# Minibinder design against a DUF1670 domain-containing protein

The target was a DUF1670 domain-containing protein from Methanomicrobia.

Target sequence: MERTQLFYRAVKSNIPPGVKTDEMSFKTVKLTIFSEDDVEDAKKSQKELLKNRIVRLTNEALEQGTLLTQADLSILLNASIKTIGRHIKQLLEEDIIVPTRGNRMDIGPGTSHKAKIVELYLKGYEFTDIKRNTRHSSESIARYLKEFARVAALHKEGYSLGQIRRITEHSERLVKEYLGLYERYKNAEDCKQRLGEILSRYSREKNLGVERARAKGVT

Starting binder: MSKKEFAEALKKFLKEFRKQAKKIFKKNSKKKKKSYTDQYRAFIRAIRIFNRLFKKFIRKFLK

The two are predicted to dock like this:
């Protein structure tokens, strides 16, 4: 699967709206400007292509501890701010998570697209329903489930939050979100089977003994 | 378009982008002090080149 990532400077997510920003308020993040899925979306329509790229970029930025503005998206996607704003409004009306600096508080604390995707899976939604509800590809959904399983498995083995962050290289926010989901659903009768399936399937692929012991600088 | 032709076109598009981006960052690396503005401008220029090449790729191979 071919994809292209570019660096971009975005405002850190912990900087409140309306506060003056300086150079120290920014962080360089790596954004997937192109994915092969974009080709398939473009075949459907330019509108669908733009919407799905907005969803991907905004959620990638939040995962890295930053928030994009509509002006950032205008630059990244070569579309007018008016067009970006209209599509974001439509996406929000569809209940799609589109975190921007202007709407971060409306989305609510601690919710990312990855956490939402994992939660839908644990609740028994099929991949086709998750794709429709989140506008993420099956490949991305599978990747996020694997990431969740890895975090949850390390937690079950007694690793601390800091150790999990270093081993997985995920943000503190994402690890906390995944652990919150694990704690919420580990005893939920309707979700235990799916949780068990995803833990055994994806964590076994990581060769939990040797590969985790070899994670650099973690012990 | 065939799967092979698409894959070759995609590789050519990405190779051309990588070539032009390398020029941008080579010029920026010659500055002794890279300010926030210089780095930001280099990122923006690379993004604009990508979008230009991507638009041409889409128009040529996806009607």
């Amino acid at each position: 699967m071919e994809r292209t990532q570019l660096f971009y400077r975005a405002v850190k997510s912990n900087i409140p709206p309306g506060v003056k920003t300086d150079e120290m308020s920014f962080k360089t993040v790596k954004l997937t400007i192109f994915s092969e899925d974009d080709v398939e979306d473009a075949k459907k329509s330019q509108k669908e292509l733009l919407k799905n790229r907005i969803v991907r970029l905004t959620n990638e930025a939040l995962e890295q501890g930053t928030l994009l503005t509509q002006a950032d998206l205008s630059i990244l996607l070569n579309a007018s701010i008016k067009t970006i704003g209209r599509h974001i409004k439509q996406l929000l009306e569809e209940d799609i998570i589109v975190p921007t600096r202007g709407n971060r508080m409306d989305i609510g604390p601690g919710t990312s697209h990855k956490a939402k995707i994992v939660e839908l899976y644990l609740k028994g939604y099929e991949f086709t329903d998750i794709k429709r509800n989140t506008r993420h590809s099956s490949e991305s959904i599978a990747r996020y489930l694997k990431e969740f399983a890895r975090v949850a498995a390390l937690h079950k083995e007694g690793y601390s939050l800091g150790q999990i962050r270093r081993i997985t290289e995920h943000s503190e926010r994402l690890v906390k979100e995944y652990l919150g989901l694990y704690e919420r659903y580990k005893n939920a009768e309707d979700c235990k089977q799916r949780l068990g399936e995803i833990l055994s399937r994806y964590s076994r692929e990581k060769n939990l003994g040797v590969e985790r012991a070899r994670a650099k600088g973690v012990t | 378009m065939s799967k092979k032709e698409f894959a070759e076109a995609l590789k050519k598009f990405l190779k051309e982008f990588r070539k032009q981006a390398k020029k941008i960052f080579k010029k920026n690396s010659k500055k002794k002090k890279k300010s926030y503005t210089d780095q930001y401008r280099a990122f923006i220029r690379a993004i604009r080149i990508f979008n230009r090449l991507f638009k041409k790729f889409i128009r040529k191979f996806l009607k």

None of these binders was made or assayed, so all structures and binding effects are predictions.

## 1. F50A

With F50A, the binder was predicted to hold the target less tightly. Phe50, on the binder's second helix, had rested against target Thr4, Ile33 and Phe34. With alanine there, the complex could not be modelled with confidence. A methyl group probably left too much of this largely hydrophobic patch uncovered, and the starting design remained the current lead.

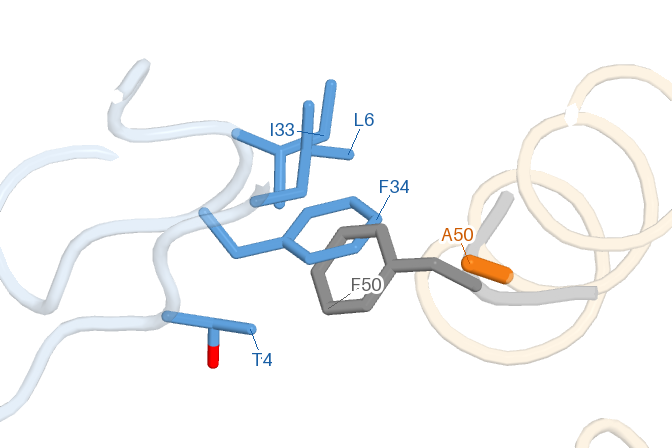
F50A beside target Thr4, Leu6, Ile33 and Phe34, with the old side chain in gray, the new one in orange and target residues in blue. Dashes in these pictures mark polar contacts in a single prediction; the text counts only contacts that most of the models share.

## 2. Y40F

The computed effect of Y40F on binding was roughly neutral. Tyr40, in the second helix, had only grazed target Tyr8 and Ile75. Phenylalanine lay against target Tyr8 and Arg9, and binder Ile58 picked up target Ala42. The hydroxyl appeared dispensable, but the added contacts brought no clear benefit, and the change was not kept.

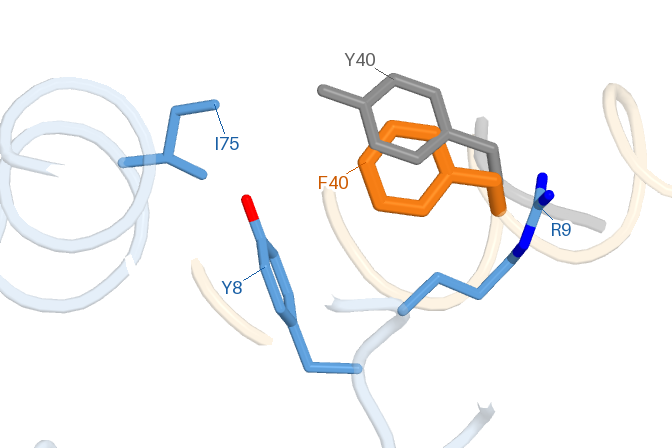
Y40F with target Tyr8, Arg9 and Ile75.

## 3. K11R

When the binder carried K11R, the complex was expected to form more readily. Neither lysine nor arginine at this first-helix position made lasting contact with the target, and both are positively charged, so the contacts did not explain the gain. This candidate became the current lead.

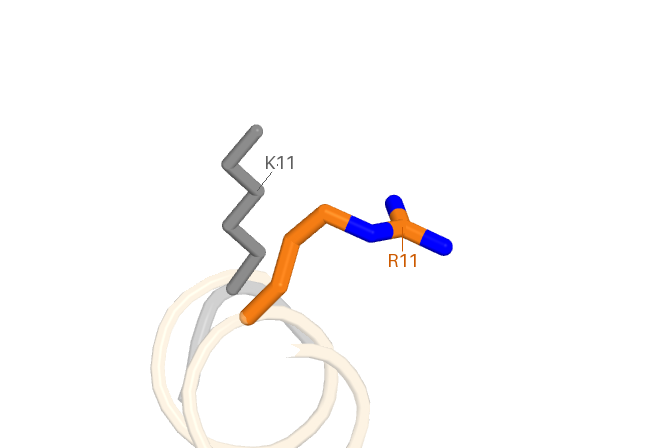
K11R, with no target residue near enough to be drawn.

## 4. R48K/K55F

The R48K/K55F pair weakened predicted affinity. In the second helix, position 48 had no regular target partner as either arginine or lysine. Lys55 had also lacked one, while Phe55 just brushed target Arg53, Leu77 and Asn78. This candidate alone could not assign the loss to either change, and both were dropped.

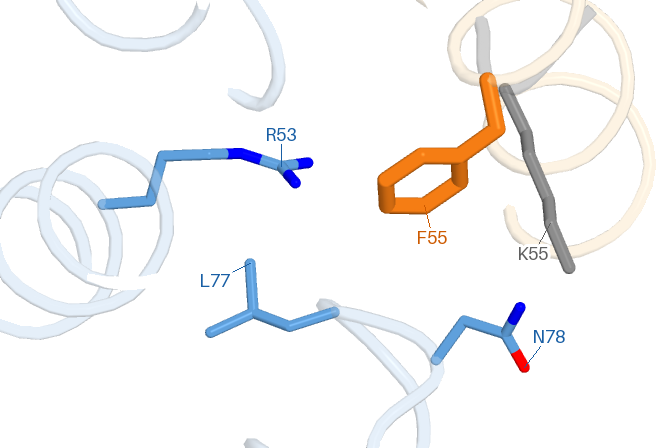
K55F with target Arg53, Leu77 and Asn78.

## 5. N51H

For N51H, the prediction was a steep fall in binding. Asn51, in the second helix, had hydrogen-bonded to the backbone of target Leu76 and sat against target Asn78. The histidine version gave no reliable binding pose. Histidine can also form hydrogen bonds, but its ring may have been too bulky for a site suited to a compact amide. Asn51 stayed.

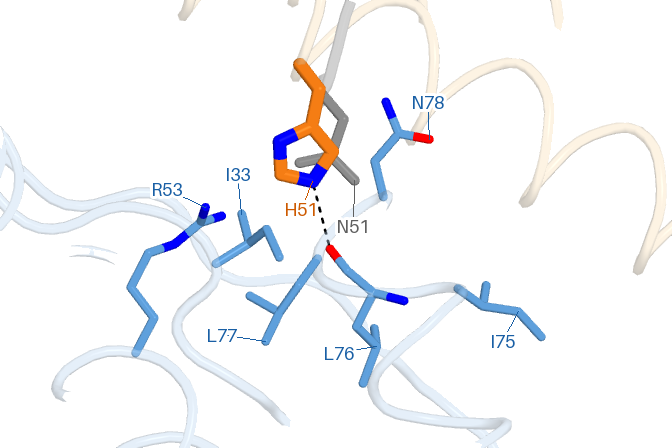
N51H among target Ile33, Arg53, Ile75, Leu76, Leu77 and Asn78.

## 6. L10R

With L10R, the modelled binder gripped the target far less well. Leu10, on the first helix, had leaned on target Phe34 and Glu36, whereas the arginine candidate had no dependable placement. Although the nearby glutamate might seem to invite a positive charge, the position probably needed a nonpolar side chain against the phenyl ring. The current lead kept its leucine.

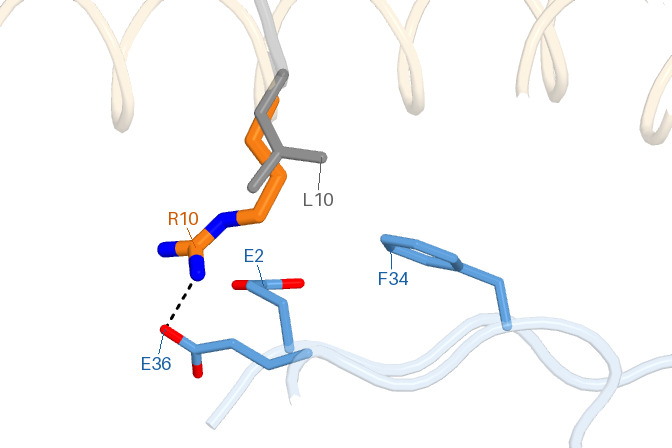
L10R with target Glu2, Phe34 and Glu36.

## 7. K55F

On its own, K55F had an unfavorable effect on predicted binding. Where Lys55 had made no persistent contact, phenylalanine skimmed target Gln46, Arg53, Leu77 and Asn78, and binder Leu10 lost touch with target Glu36. The ring presumably found little to bury itself against on this mostly polar surface. The change was discarded, and it could have been enough to account for the loss in candidate 4.

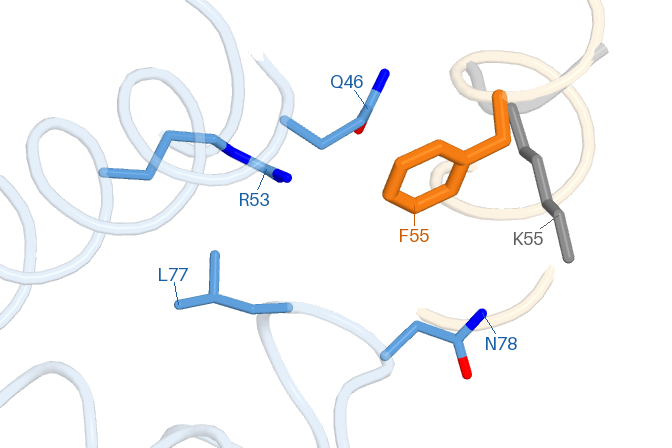
K55F with target Gln46, Arg53, Leu77 and Asn78.

## 8. I44L

Once the binder had I44L, the complex was predicted to form much less readily. Ile44, in the second helix, had nestled against target Tyr8 and Ile75, but leucine hardly reached either. The two side chains are similar in size and hydrophobicity, so shape was the likely cause: isoleucine branches closer to the backbone and fills space differently. Ile44 was retained.

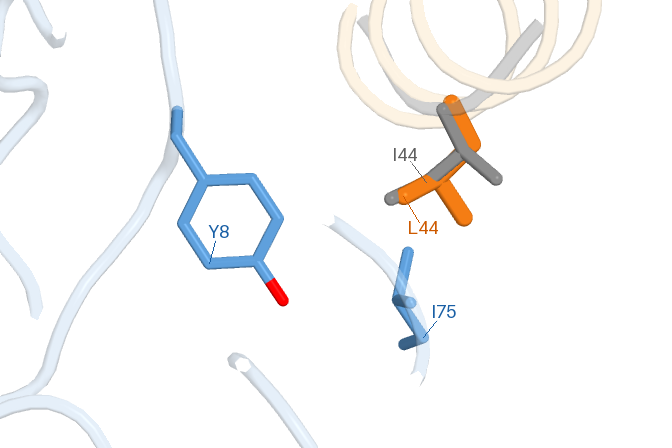
I44L with target Tyr8 and Ile75.

## 9. Y40H/N51H

The Y40H/N51H combination severely reduced computed affinity. His40 settled on target Tyr8, replacing the faint contacts of Tyr40 with target Tyr8 and Ile75. His51 kept the hydrogen bond to the target's Leu76 backbone and touched target Leu76, Leu77 and Asn78.

The contacts offered no obvious reason for the loss, but N51H had already been very costly alone and was the likelier source. Preserving that hydrogen bond was apparently not sufficient. Neither change was adopted.

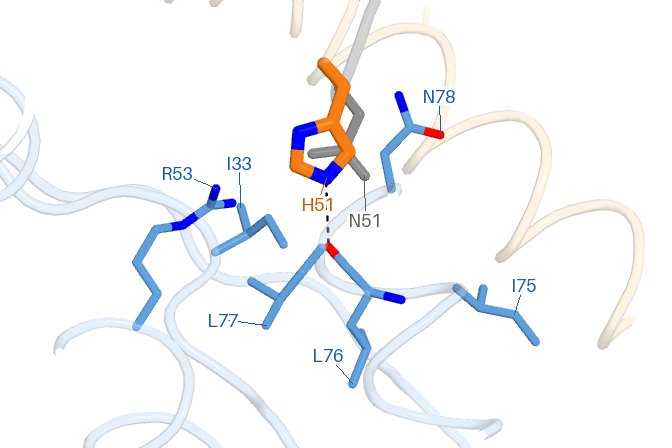
N51H in the double change, with target Ile33, Arg53, Ile75, Leu76, Leu77 and Asn78.

## 10. L14H

The forecast for L14H was that binding would drop sharply. Leu14, one turn along the first helix from Leu10, had lain against target Glu2 and Phe34. With histidine, no trustworthy arrangement of the complex emerged. A flat, polar ring was probably a poor substitute for leucine beside target Phe34, and the current lead was unchanged.

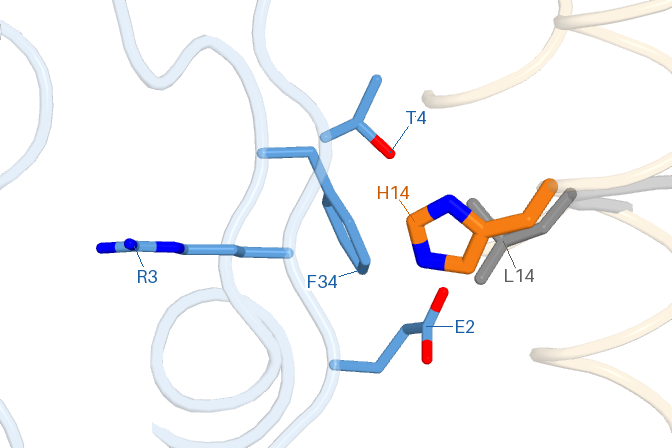
L14H with target Glu2, Arg3, Thr4 and Phe34.

## 11. F50Y

With F50Y, the binder was expected to bind much more weakly. In the current lead, Phe50 pressed against target Ile33 and Phe34, but with tyrosine the binder's position became uncertain. The only addition was a hydroxyl, which may have lacked room or a polar partner there. Together with F50A, this suggested a closely fitted hydrophobic site, and Phe50 stayed.

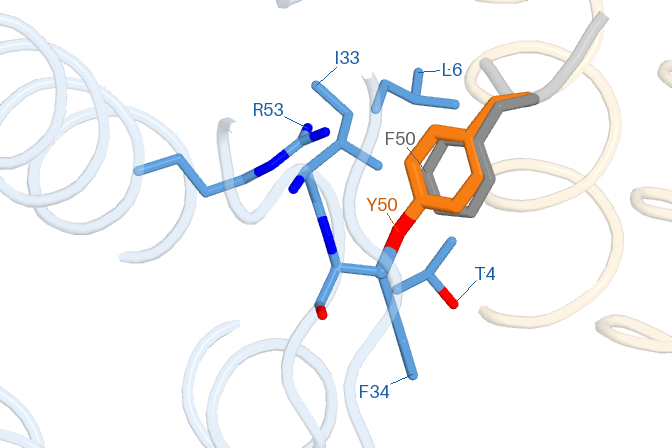
F50Y with target Thr4, Leu6, Ile33, Phe34 and Arg53.

## 12. F61I

The modelled effect of F61I on binding was favorable. Phe61, near the end of the second helix, had not engaged the target consistently. Isoleucine packed against target Val39, as did binder Phe57, and binder Leu10 gained contact with target Glu2. The smaller, branched side chain may have let this end of the helix settle onto the valine. This candidate took over as the current lead.

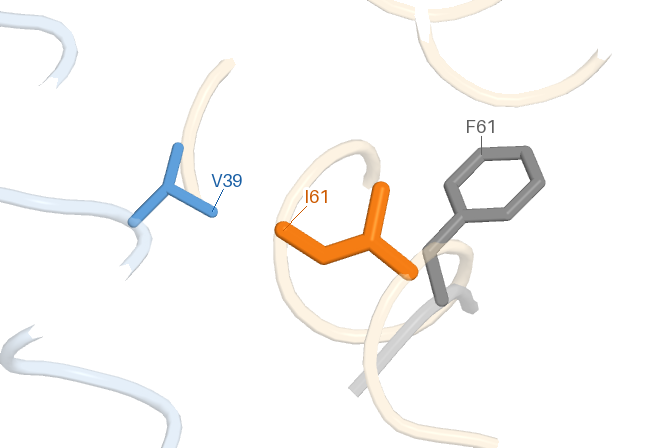
F61I with target Val39.

## 13. F43L

When F43L was introduced, the complex was computed to form less readily. Phe43, in the second helix, had spanned target Phe7, Tyr8, Arg9 and Thr28, all on strands. Leucine reached only Tyr8, and the hydrogen bond from binder Gln39 to target Arg9 disappeared. The broad ring seemed necessary to cover this surface and perhaps to keep Gln39 in position. The change was rejected.

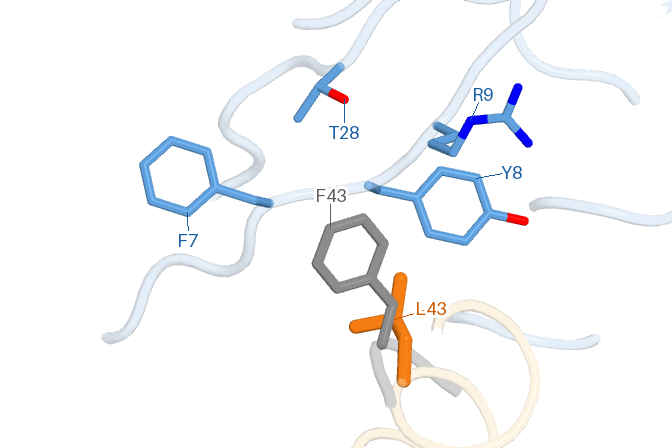
F43L with target Phe7, Tyr8, Arg9 and Thr28.

## 14. F6I/A7R

The F6I/A7R pair raised predicted affinity. Early in the first helix, Ala7 had had no stable target contact, whereas Arg7 formed a salt bridge with target Glu36. Phe6 had sat on target Val39, while Ile6 only lightly touched target Val39 and Lys43. Binder Leu62 also lost its contact with target Lys43.

The new charge pair plausibly outweighed the looser packing, but neither change was tried alone, so the gain belonged to the two together. Both were carried into the current lead.

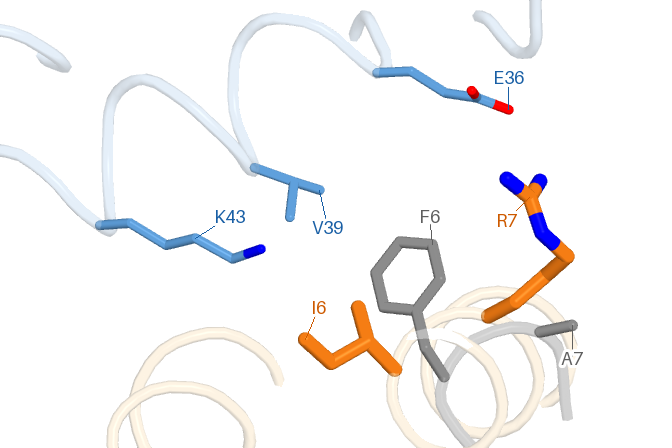
F6I/A7R with target Glu36, Val39 and Lys43.

## 15. F50L

For F50L, the calculation put binding far lower. Phe50 had covered target Ile33 and Phe34, while leucine scarcely met Phe34. The first helix's contacts also shifted: binder Leu10 and Leu14 lost target Phe34, and binder Phe17 traded target Leu6 for Phe34.

New hydrogen bonds, from binder Arg18 to the target's Arg3 backbone and from binder Asn51 to target Arg53, did not compensate. Hydrophobicity alone seemed insufficient at position 50, where the full phenyl ring may have supported the surrounding packing. Phe50 was kept.

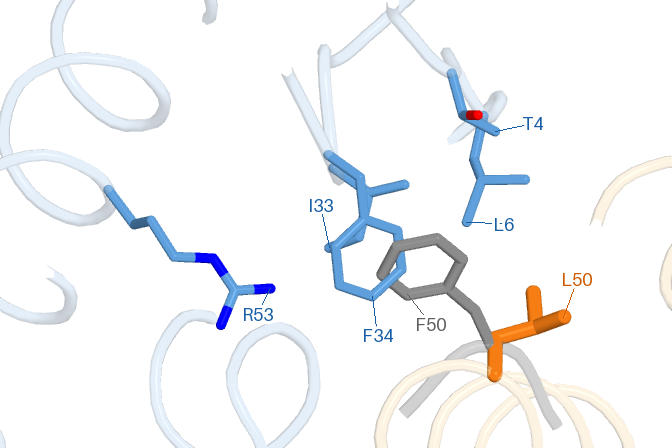
F50L with target Thr4, Leu6, Ile33, Phe34 and Arg53.

## 16. E8R/Y40H

With E8R/Y40H, the binder was predicted to bind about as well as before. Position 8, on the first helix, made no sustained target contact with either charge. His40 rested on target Tyr8 and Arg9, in place of the marginal contacts of Tyr40 with target Tyr8 and Ile75, and binder Phe13 lost target Phe34.

Unless the two changes offset each other, both were tolerated, which pointed again to N51H as the problem in candidate 9. Neither was carried forward.

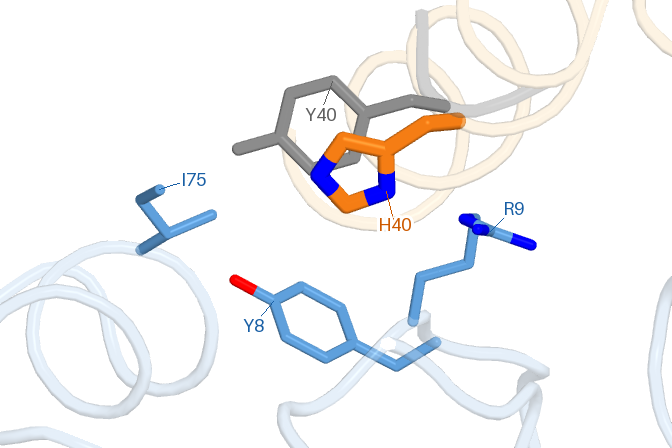
Y40H with target Tyr8, Arg9 and Ile75.

## Final design and what the target wants

The best design was candidate 14, which carried F6I/A7R/K11R/F61I. It was predicted to bind far better than the starting binder, with a confidently modelled interface.

Final binder: MSKKEIREALRKFLKEFRKQAKKIFKKNSKKKKKSYTDQYRAFIRAIRIFNRLFKKFIRKILK

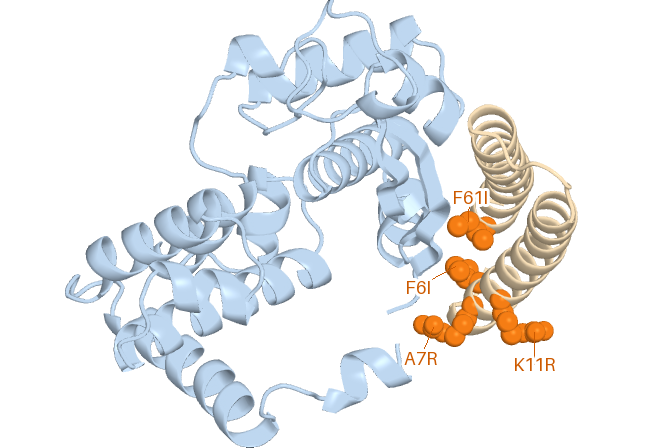
The whole final complex, with the target in pale blue, the binder in pale orange and side chains that differ from the start as orange spheres.

The predictions favored a closely fitted hydrophobic center around target Phe34, supplied by binder Leu10, Phe13, Leu14, Phe50 and Phe54. Position 50 needed phenylalanine over alanine, leucine or tyrosine. Toward target Tyr8 and Ile75, the models preferred the wide ring of Phe43 and the branching of Ile44. Binder Phe17 and Ile47 added nonpolar contacts with target Leu6, though neither was varied.

Among the polar contacts, the predictions favored a compact asparagine at binder position 51, hydrogen-bonded to the backbone of target Ile75 and Leu76. The final model also paired binder Arg7 with target Glu36, Arg18 with target Glu2, and Gln39 with target Arg9. At the periphery, isoleucine was preferred at 61, although its contact with target Val39 did not persist in the final model, and arginine was preferred at 11 for unclear reasons. Position 40 appeared to accept several kinds of ring.

The predictions argued against charged or polar replacements for binder Leu10 and Leu14, histidine at 51, phenylalanine at 55, and treating leucine as interchangeable with the hydrophobic residues at 43, 44 and 50.